# Substitutions in a minibinder against a bacterial potassium channel

The target was a bacterial voltage-gated potassium channel, possibly represented by just one domain.

Target sequence: MHYRRLGRSGLKVSEISLGAWITFGKQIETNTAADLIHAAYDQGVNFFDNADVYADGQAETVMGKAIEGLPREALVISSKVFWPTMPGPNGRGLSRKHMTESLHASLKRLGTDYVDLYFCHRFDPDTGVEEVVRTMNIFIQQGKILYWGTSEWEAQQVMEAIGVARQYGLIPPVVEQPQYNMFHRKLVEAELMSVTQQQGIGLVTWSPLFYGILTGKYNDGIPAGSRASLDDMNWIRDYITQERIEKVRALTELARELEVTTAQLAIGWLLRRKEVTSVITGATRLEQLDDNLAAPAALDKMSLEVLERIEEILDNNPVK

Starting minibinder sequence: SFFDEYFGIASGFFSKSDEEKDETILKLNKAESEFIKKLENGEIDDVDLDKLDEVEDVHTAIMR

Predicted starting complex, target first:
Amino acid sequence: MHYRRLGRSGLKVSEISLGAWITFGKQIETNTAADLIHAAYDQGVNFFDNADVYADGQAETVMGKAIEGLPREALVISSKVFWPTMPGPNGRGLSRKHMTESLHASLKRLGTDYVDLYFCHRFDPDTGVEEVVRTMNIFIQQGKILYWGTSEWEAQQVMEAIGVARQYGLIPPVVEQPQYNMFHRKLVEAELMSVTQQQGIGLVTWSPLFYGILTGKYNDGIPAGSRASLDDMNWIRDYITQERIEKVRALTELARELEVTTAQLAIGWLLRRKEVTSVITGATRLEQLDDNLAAPAALDKMSLEVLERIEEILDNNPVK
Amino acid sequence: SFFDEYFGIASGFFSKSDEEKDETILKLNKAESEFIKKLENGEIDDVDLDKLDEVEDVHTAIMR
């Protein structure tokens, strides 16, 4: 496992990380959340991502139990705040009240005195950026979080937070958690990349496999009876297009030539950029975890010629 | 079943008002929590892993 520095911070993070939402299975032959977390840790993963709202806090409770036997100092644990935890006017968002209530609940569920990374899960148009920056700084001064970041913020919103922090001698965000994959490139490549390079912001990315399409599982068509074939799930069919399937078929052929899986090609490609500190992956079983953890080795096979072939297949470079 | 309930709640999510989206998110997260608790308690022996991957994709589209 290789480690990358998180932007300008001193924190080192594994190139592949584990999202903790769906790490469960209570079957004799299936892996529990603890088994997946321990297997990832044993293979050098140190970053485990979570959020207050995942499974109504149960994802944090499960992770908290799973990490009890691991040295806390070896772990980089994250959580997030924005989405509603309860009904009512203060049950969502980035107000000092909601952030404080959510952080205290997250620390209790995780069974720890601090999280390493605390994210604004979305931008809150109803809370001023100065209040957000000051609230995060209060948490840092209290020792309840070590670093803070944003998720799905626009470049100008991240720059506003940095500007506010500099104006008042406060600690700015050090990390952004954007969606980034072969089919979703614009936010990172056209907008955030200049902020990451100029301001020392690291990227920890989500949805590397674009709802599973980049595994190649739809290359032979949409299986009958799958959710993707259901009329009531029309928004999923907007993701699984004939154009994208044809591109994934070509990527699968290239992956075969390189002796890697389609998923490994897709994940390894994201790591070609040093500004990408870590790719957050999901797994429901050890086989998926092992496949994902092998993805950094696929990058070693990506010559300039291979990268040019990938760009020709994708035909979607947002910086043209 | 959990899967039928979950996908039923998620149906039409992106067409909803912001208030309705918040209510839907609360319901989805509660359904996920109840499912995880039953699974940990041994109340569910067999899980369709393909349907579970589909739940993860819906969760990702809505909440990640």
């Amino acid at each position: 496992m290789h480690y990358r520095r998180l932007g300008r911070s001193g924190l080192k993070v594994s190139e592949i990380s584990l999202g903790a939402w769906i790490t469960f299975g209570k079957q004799i032959e299936t892996n529990t959340a603890a088994d997946l977390i321990h297997a990832a840790y044993d293979q050098g993963v140190n970053f485990f991502d979570n959020a207050d709202v995942y499974a109504d806090g149960q994802a944090e409770t499960v992770m908290g139990k799973a990490i009890e036997g691991l040295p806390r100092e070896a772990l980089v644990i994250s959580s997030k705040v924005f989405w509603p935890t309860m009904p009512g006017p203060n049950g969502r968002g980035l107000s000092r009240k909601h952030m404080t209530e959510s952080l205290h609940a997250s620390l209790k569920r995780l069974g720890t005195d601090y999280v390493d990374l605390y994210f604004c899960h979305r931008f809150d148009p109803d809370t001023g950026v100065e209040e957000v920056v000051r609230t995060m700084n209060i948490f840092i001064q209290q020792g309840k979080i070590l670093y803070w970041g944003t998720s799905e913020w626009e470049a100008q919103q991240v720059m506003e937070a940095i500007g506010v922090a500099r104006q008042y001698g406060l600690i700015p965000p050090v990390v952004e958690q954007p969606q980034y994959n072969m089919f979703h490139r614009k936010l990172v490549e056209a907008e955030l990349m200049s902020v990451t390079q100029q301001q020392g912001i690291g990227l920890v990315t989500w949805s590397p496999l674009f709802y599973g399409i980049l595994t190649g599982k739809y290359n032979d068509g949409i299986p009958a009876g799958s959710r993707a074939s259901l009329d009531d799930m029309n928004w999923i069919r907007d993701y699984i297009t004939q154009e994208r399937i044809e591109k994934v078929r070509a990527l699968t052929e290239l992956a075969r030539e390189l002796e890697v899986t389609t998923a490994q090609l897709a994940i390894g490609w994201l790591l070609r950029r040093k500004e990408v500190t870590s790719v957050i992956t999901g797994a429901t079983r050890l086989e998926q975890l092992d496949d994902n953890l092998a993805a950094p080795a696929a990058l070693d096979k990506m010559s300039l010629e291979v990268l040019e072939r990938i760009e020709e297949i994708l035909d979607n470079n947002p910086v043209k | 079943s959990f899967f039928d309930e979950y996908f039923g709640i998620a149906s039409g999510f992106f067409s909803k008002s912001d208030e309705e989206k918040d209510e839907t998110i609360l319901k989805l997260n509660k359904a996920e929590s109840e499912f995880i608790k039953k699974l940990e308690n041994g109340e569910i022996d067999d899980v369709d892993l393909d349907k579970l991957d589909e739940v993860e994709d819906v969760h990702t589209a809505i909440m990640r």

All structures and binding effects described here were predicted by computation, not measured in the laboratory.

## D22E and L26P

The first mutant combined D22E and L26P in the binder's second helix and ranked far worse than the starting design, so it was dropped. Binder Asp22 had formed a salt bridge with target Arg92, while Leu26 had lain against the target loop from Pro84 to Pro87. The mutant could not be placed reliably on the target. Proline lacks the backbone NH that a helix needs and was the likelier culprit, although the longer glutamate was not tested alone.

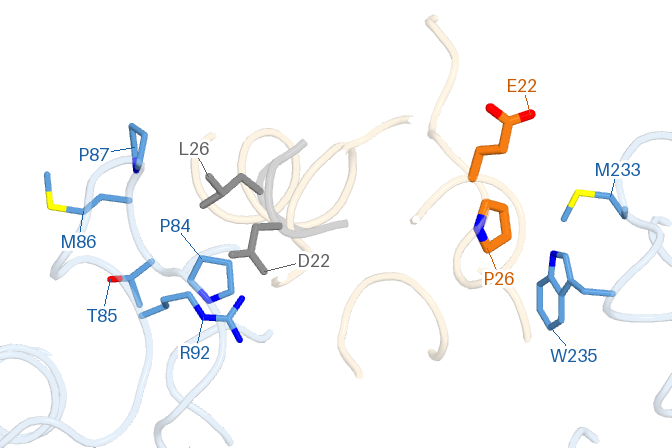
D22E and L26P, overlaid on the earlier design's pose near target Pro84 to Pro87 and Arg92, with old side chains gray, new ones orange and target residues blue. These views use one predicted model apiece and draw its polar contacts as dashes; some don't hold up in repeat predictions, and the text doesn't count them.

## E32F

With E32F, also in the second helix, the modelled interface deteriorated, and the starting design was kept. Binder Glu32 had touched target Trp21 and hydrogen-bonded to the backbone of Ala55. Phenylalanine met Ile22 and Ala55 but could not make that bond, and binder Asp53 lost its hydrogen bond to target Thr284. The rigid ring may have disturbed the fit.

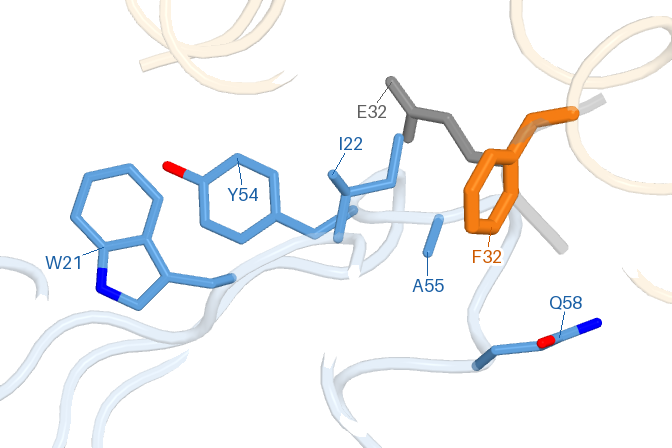
E32F beside target Trp21, Ile22 and Ala55.

## L26F and E32Q

The mutant carrying L26F and E32Q was expected to be a weaker binder and was set aside. Binder Phe26 reached target Thr85 and Met86 but missed the flanking prolines, suggesting that a flat ring followed this loop less well than branched leucine. Binder Gln32 still touched target Ala55, without the hydrogen bond or the Trp21 contact. Either substitution could have been responsible.

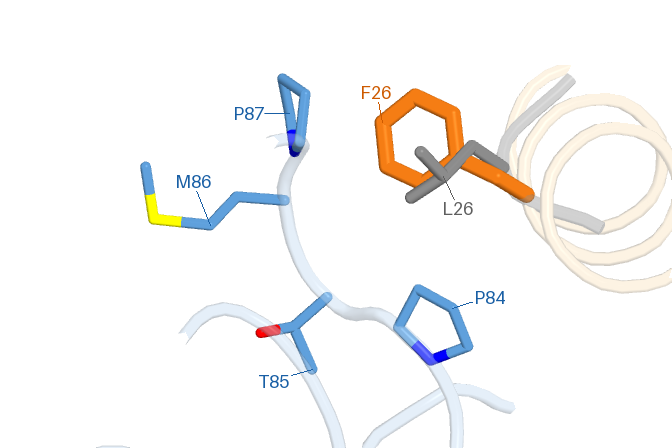
L26F at the target loop from Pro84 to Pro87.

## H59N

H59N, in the third helix, left the ranking essentially unchanged and was not adopted. Binder His59 had rested against target Trp21 and Tyr54, whereas the smaller asparagine made no lasting contact. Binder Arg64, however, gained contact with Trp21 and a hydrogen bond to Tyr54, which may have compensated.

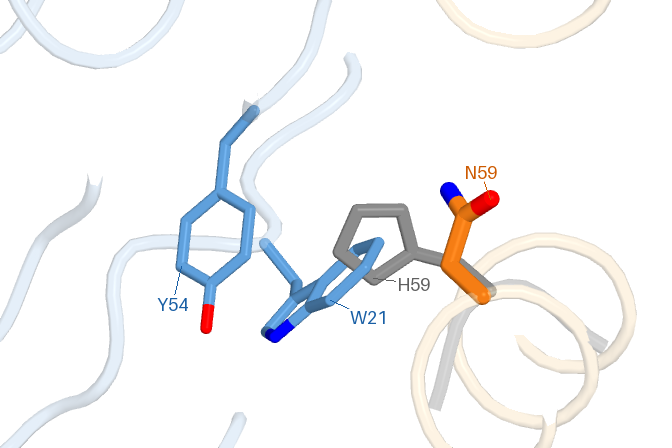
H59N next to target Trp21 and Tyr54.

## E32Q and M63W

Together, E32Q and M63W were predicted to destabilize the complex, and neither was retained. Binder Gln32 kept the hydrogen bond to target Ala55 this time but again left Trp21. Near the binder's C-terminus, Met63 had used its backbone to hydrogen-bond to target Trp83 and His121. Tryptophan kept only the His121 bond and leaned on Tyr54 and Trp83, while binder Arg64 lost contact with Tyr54. The large indole may have crowded its neighbour, but its effect could not be separated from that of E32Q.

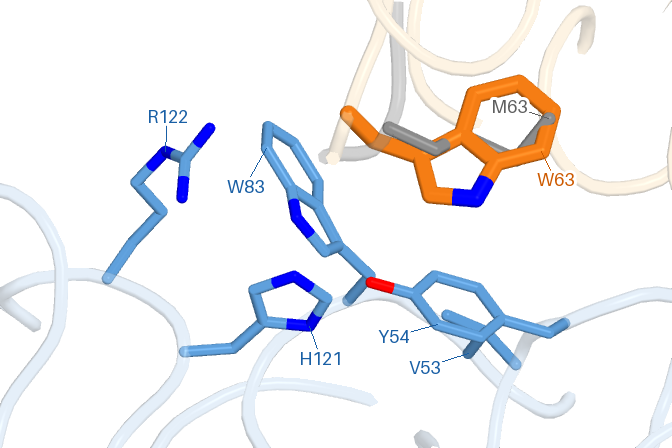
M63W among target Tyr54, Trp83 and His121.

## E40V

The E40V mutant ranked about level with the starting design, which stayed in place. Binder Glu40, in the second helix, had only grazed target Lys26, and valine found no steady partner. Removing the charge apparently mattered little at the rim of the interface.

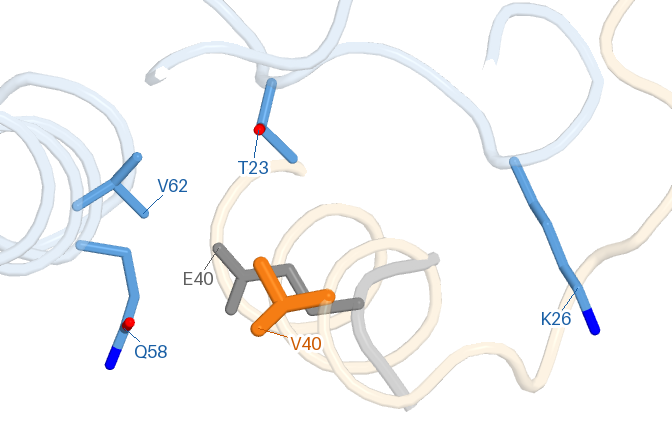
E40V near target Lys26 and Gln58.

## L26A and E40D

Pairing L26A with E40D gave a mutant that ranked lower and was discarded. Binder Ala26 lost hold of the target's Pro84 to Pro87 loop, and binder Ile25 also parted from Pro84. Binder Asp40 made no persistent contact. Since position 40 had already tolerated valine, the loss of leucine's nonpolar surface was the more plausible cause.

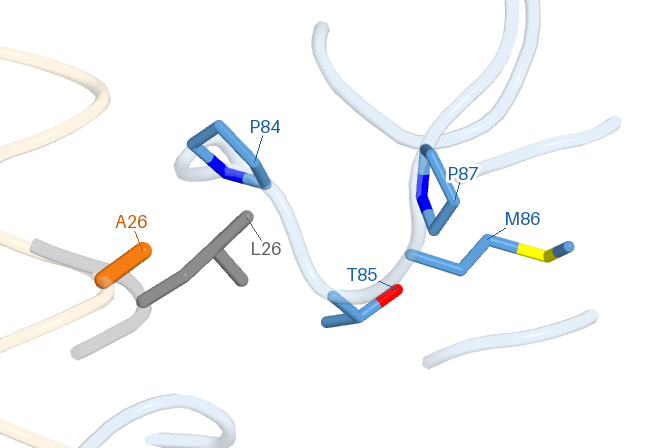
L26A facing target Pro84, Thr85, Met86 and Pro87.

## E32I

E32I made no appreciable difference to the modelled interface and was not carried forward. Like phenylalanine, binder Ile32 touched target Ile22 and Ala55 and gave up glutamate's hydrogen bond, but here binder Asn29 gained a bond to the Ala55 backbone. The charge at position 32 thus seemed dispensable, and the smaller hydrophobic side chain may have been easier to accommodate than the ring.

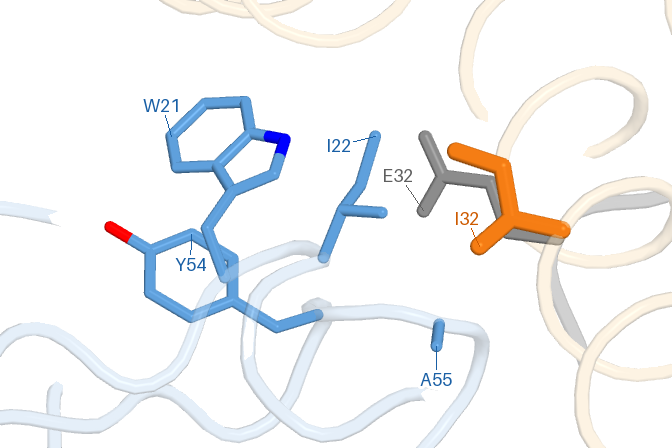
E32I beside target Trp21, Ile22 and Ala55.

## D57N

D57N, in the third helix, was predicted to stabilize the complex, and this mutant became the best design so far. Binder Asp57 had formed salt bridges with target Lys217 and Arg227 and touched Tyr211. Asparagine gave up the salt bridges, stayed against Tyr211 and hydrogen-bonded to its backbone. Binder Ala10 also gained contact with target Met233.

An amide can donate hydrogen bonds, which a carboxylate cannot, and it costs less to remove from water. Those advantages may have outweighed the lost ion pairs.

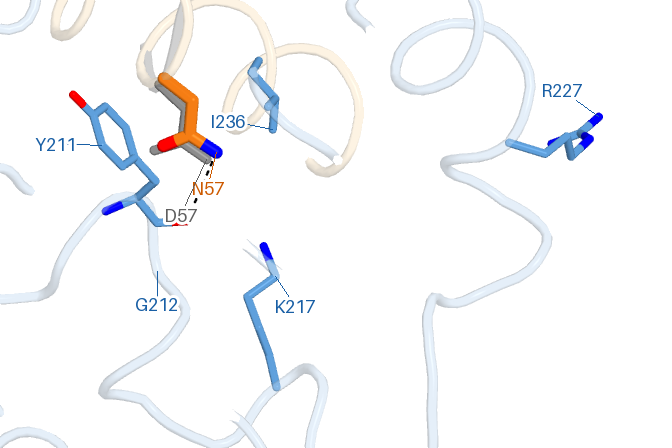
D57N with target Tyr211, Lys217 and Arg227.

## V58Q

Adding V58Q at the next position made the design rank worse, so valine was kept. Binder Val58 had nestled against target Met233 and Trp235, but glutamine retained only Trp235. In addition, binder Ala10 lost Met233 and Phe14 lost Trp235. A polar amide probably suited this hydrophobic cluster poorly, and a new salt bridge from binder Lys51 to target Asp232 did not make up for it.

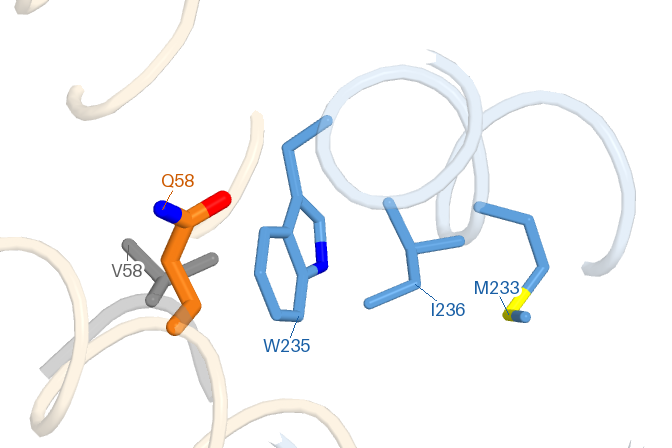
V58Q against target Met233 and Trp235.

## R64P

The R64P mutant was expected to bind more weakly than the best design so far and was rejected. Arg64, the binder's last residue, had reached target Tyr54 and Trp206 and hydrogen-bonded to the Ala20 backbone. Proline touched Arg122 and Trp206, and the binder's backbone hydrogen bond moved from Arg122 to His121, but the Tyr54 and Ala20 contacts vanished. The short ring probably left too much of this pocket empty.

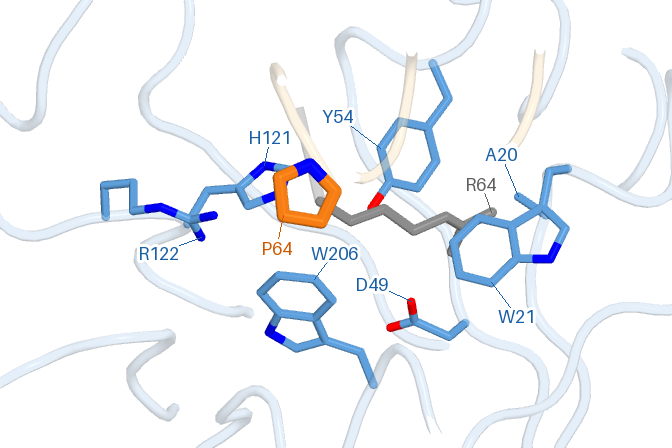
R64P among target Ala20, Tyr54, His121, Arg122 and Trp206.

## D50E

The ranking held steady with D50E, and the substitution was not kept. Binder Asp50, in the third helix, had no regular partner on the target, and the longer glutamate merely brushed target Pro223. The same charge at a peripheral site offered little to gain or lose.

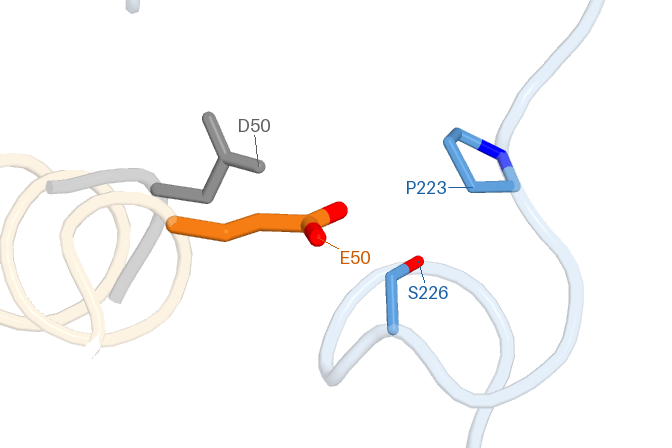
D50E near target Pro223 and Ser226.

## D46E

D46E, in the loop before the third helix, ranked neither higher nor lower and was also left out. Binder Asp46 had made no sustained contact, and glutamate only skimmed target Ile28 and Glu29. Binder Ala10 and Val58 lost touch with target Met233, so small contacts could apparently come and go without changing the outcome.

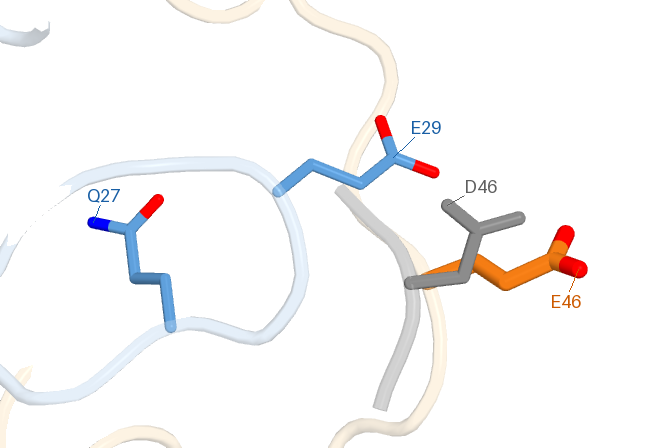
D46E near target Gln27 and Glu29.

## H59F and R64Y

With H59F and R64Y, the modelled interface improved, and both substitutions joined D57N in the best design so far. Binder His59 had by then touched only target Tyr54, whereas phenylalanine met Trp21, Phe24 and Tyr54. Binder Tyr64 kept arginine's contacts with target Tyr54 and Trp206, added Trp21, and hydrogen-bonded to Asp49 instead of Ala20. Its backbone bonded to His121 rather than Arg122. Binder Glu32 and Ile36 also gained contact with target Phe24.

The new rings probably complemented this aromatic pocket, with the tyrosine hydroxyl serving its acidic residue. Neither substitution was tried alone, so the gain belonged to the pair.

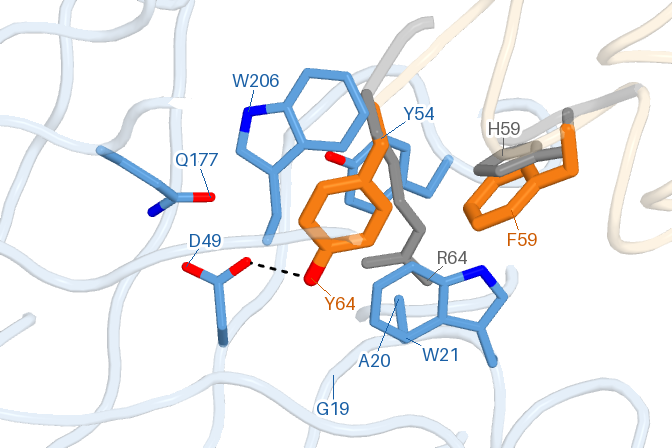
H59F and R64Y with target Trp21, Asp49, Tyr54 and Trp206.

## L49D

For L49D, in the third helix, the predicted stability of the complex was about the same, and leucine was retained. Binder Leu49 had lacked a steady target contact, while aspartate formed a salt bridge with target Lys26. Ion pairs at the edge of an interface compete with water, which may explain why this one brought no clear benefit.

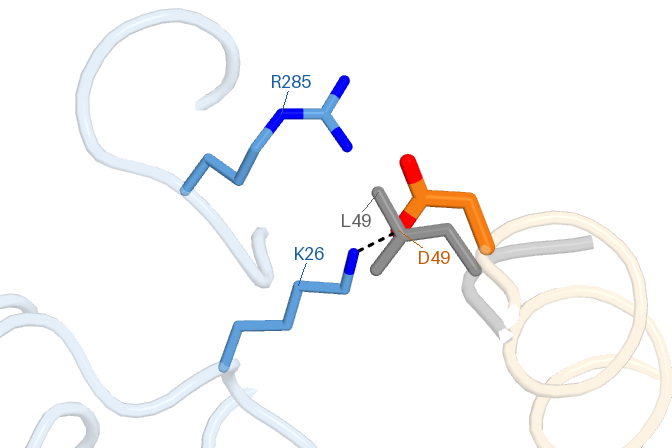
L49D near target Lys26 and Arg285.

## The final design

The best design overall carried D57N, H59F and R64Y. It ranked far better than the starting design, and its interface was predicted with confidence.

Final sequence: SFFDEYFGIASGFFSKSDEEKDETILKLNKAESEFIKKLENGEIDDVDLDKLDEVENVFTAIMY

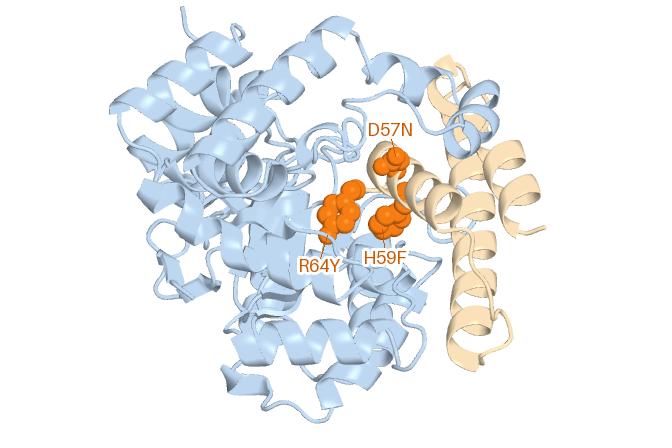
The final complex, with the target pale blue, the binder pale orange and the side chains that differ from the start as orange spheres.

## What the predictions favor against this target

The predictions favor filling the pocket formed by target Trp21, Phe24, Tyr54 and Trp206 with aromatic side chains: binder Phe59 together with Tyr64, which also hydrogen-bonded to target Asp49. At binder position 57 they favor neutral asparagine over aspartate beside target Tyr211, although its hydrogen bond there did not persist in the final model.

Nonpolar contacts supported this core on either side. Binder Val58 and Phe14 lay against target Trp235, and binder Leu26 covered the Pro84 to Pro87 loop, near the salt bridge from binder Asp22 to target Arg92. Every mutant that replaced Leu26 ranked lower, though each also carried another substitution.

The models argue against glutamine at binder position 58, proline at 64 and phenylalanine at 32, where glutamate or isoleucine served about equally. Proline within the second helix and tryptophan at 63 are also suspect, on the evidence of double mutants only. The substitutions tried at peripheral positions 40, 46, 49 and 50 brought no predicted gain, even when one added a salt bridge.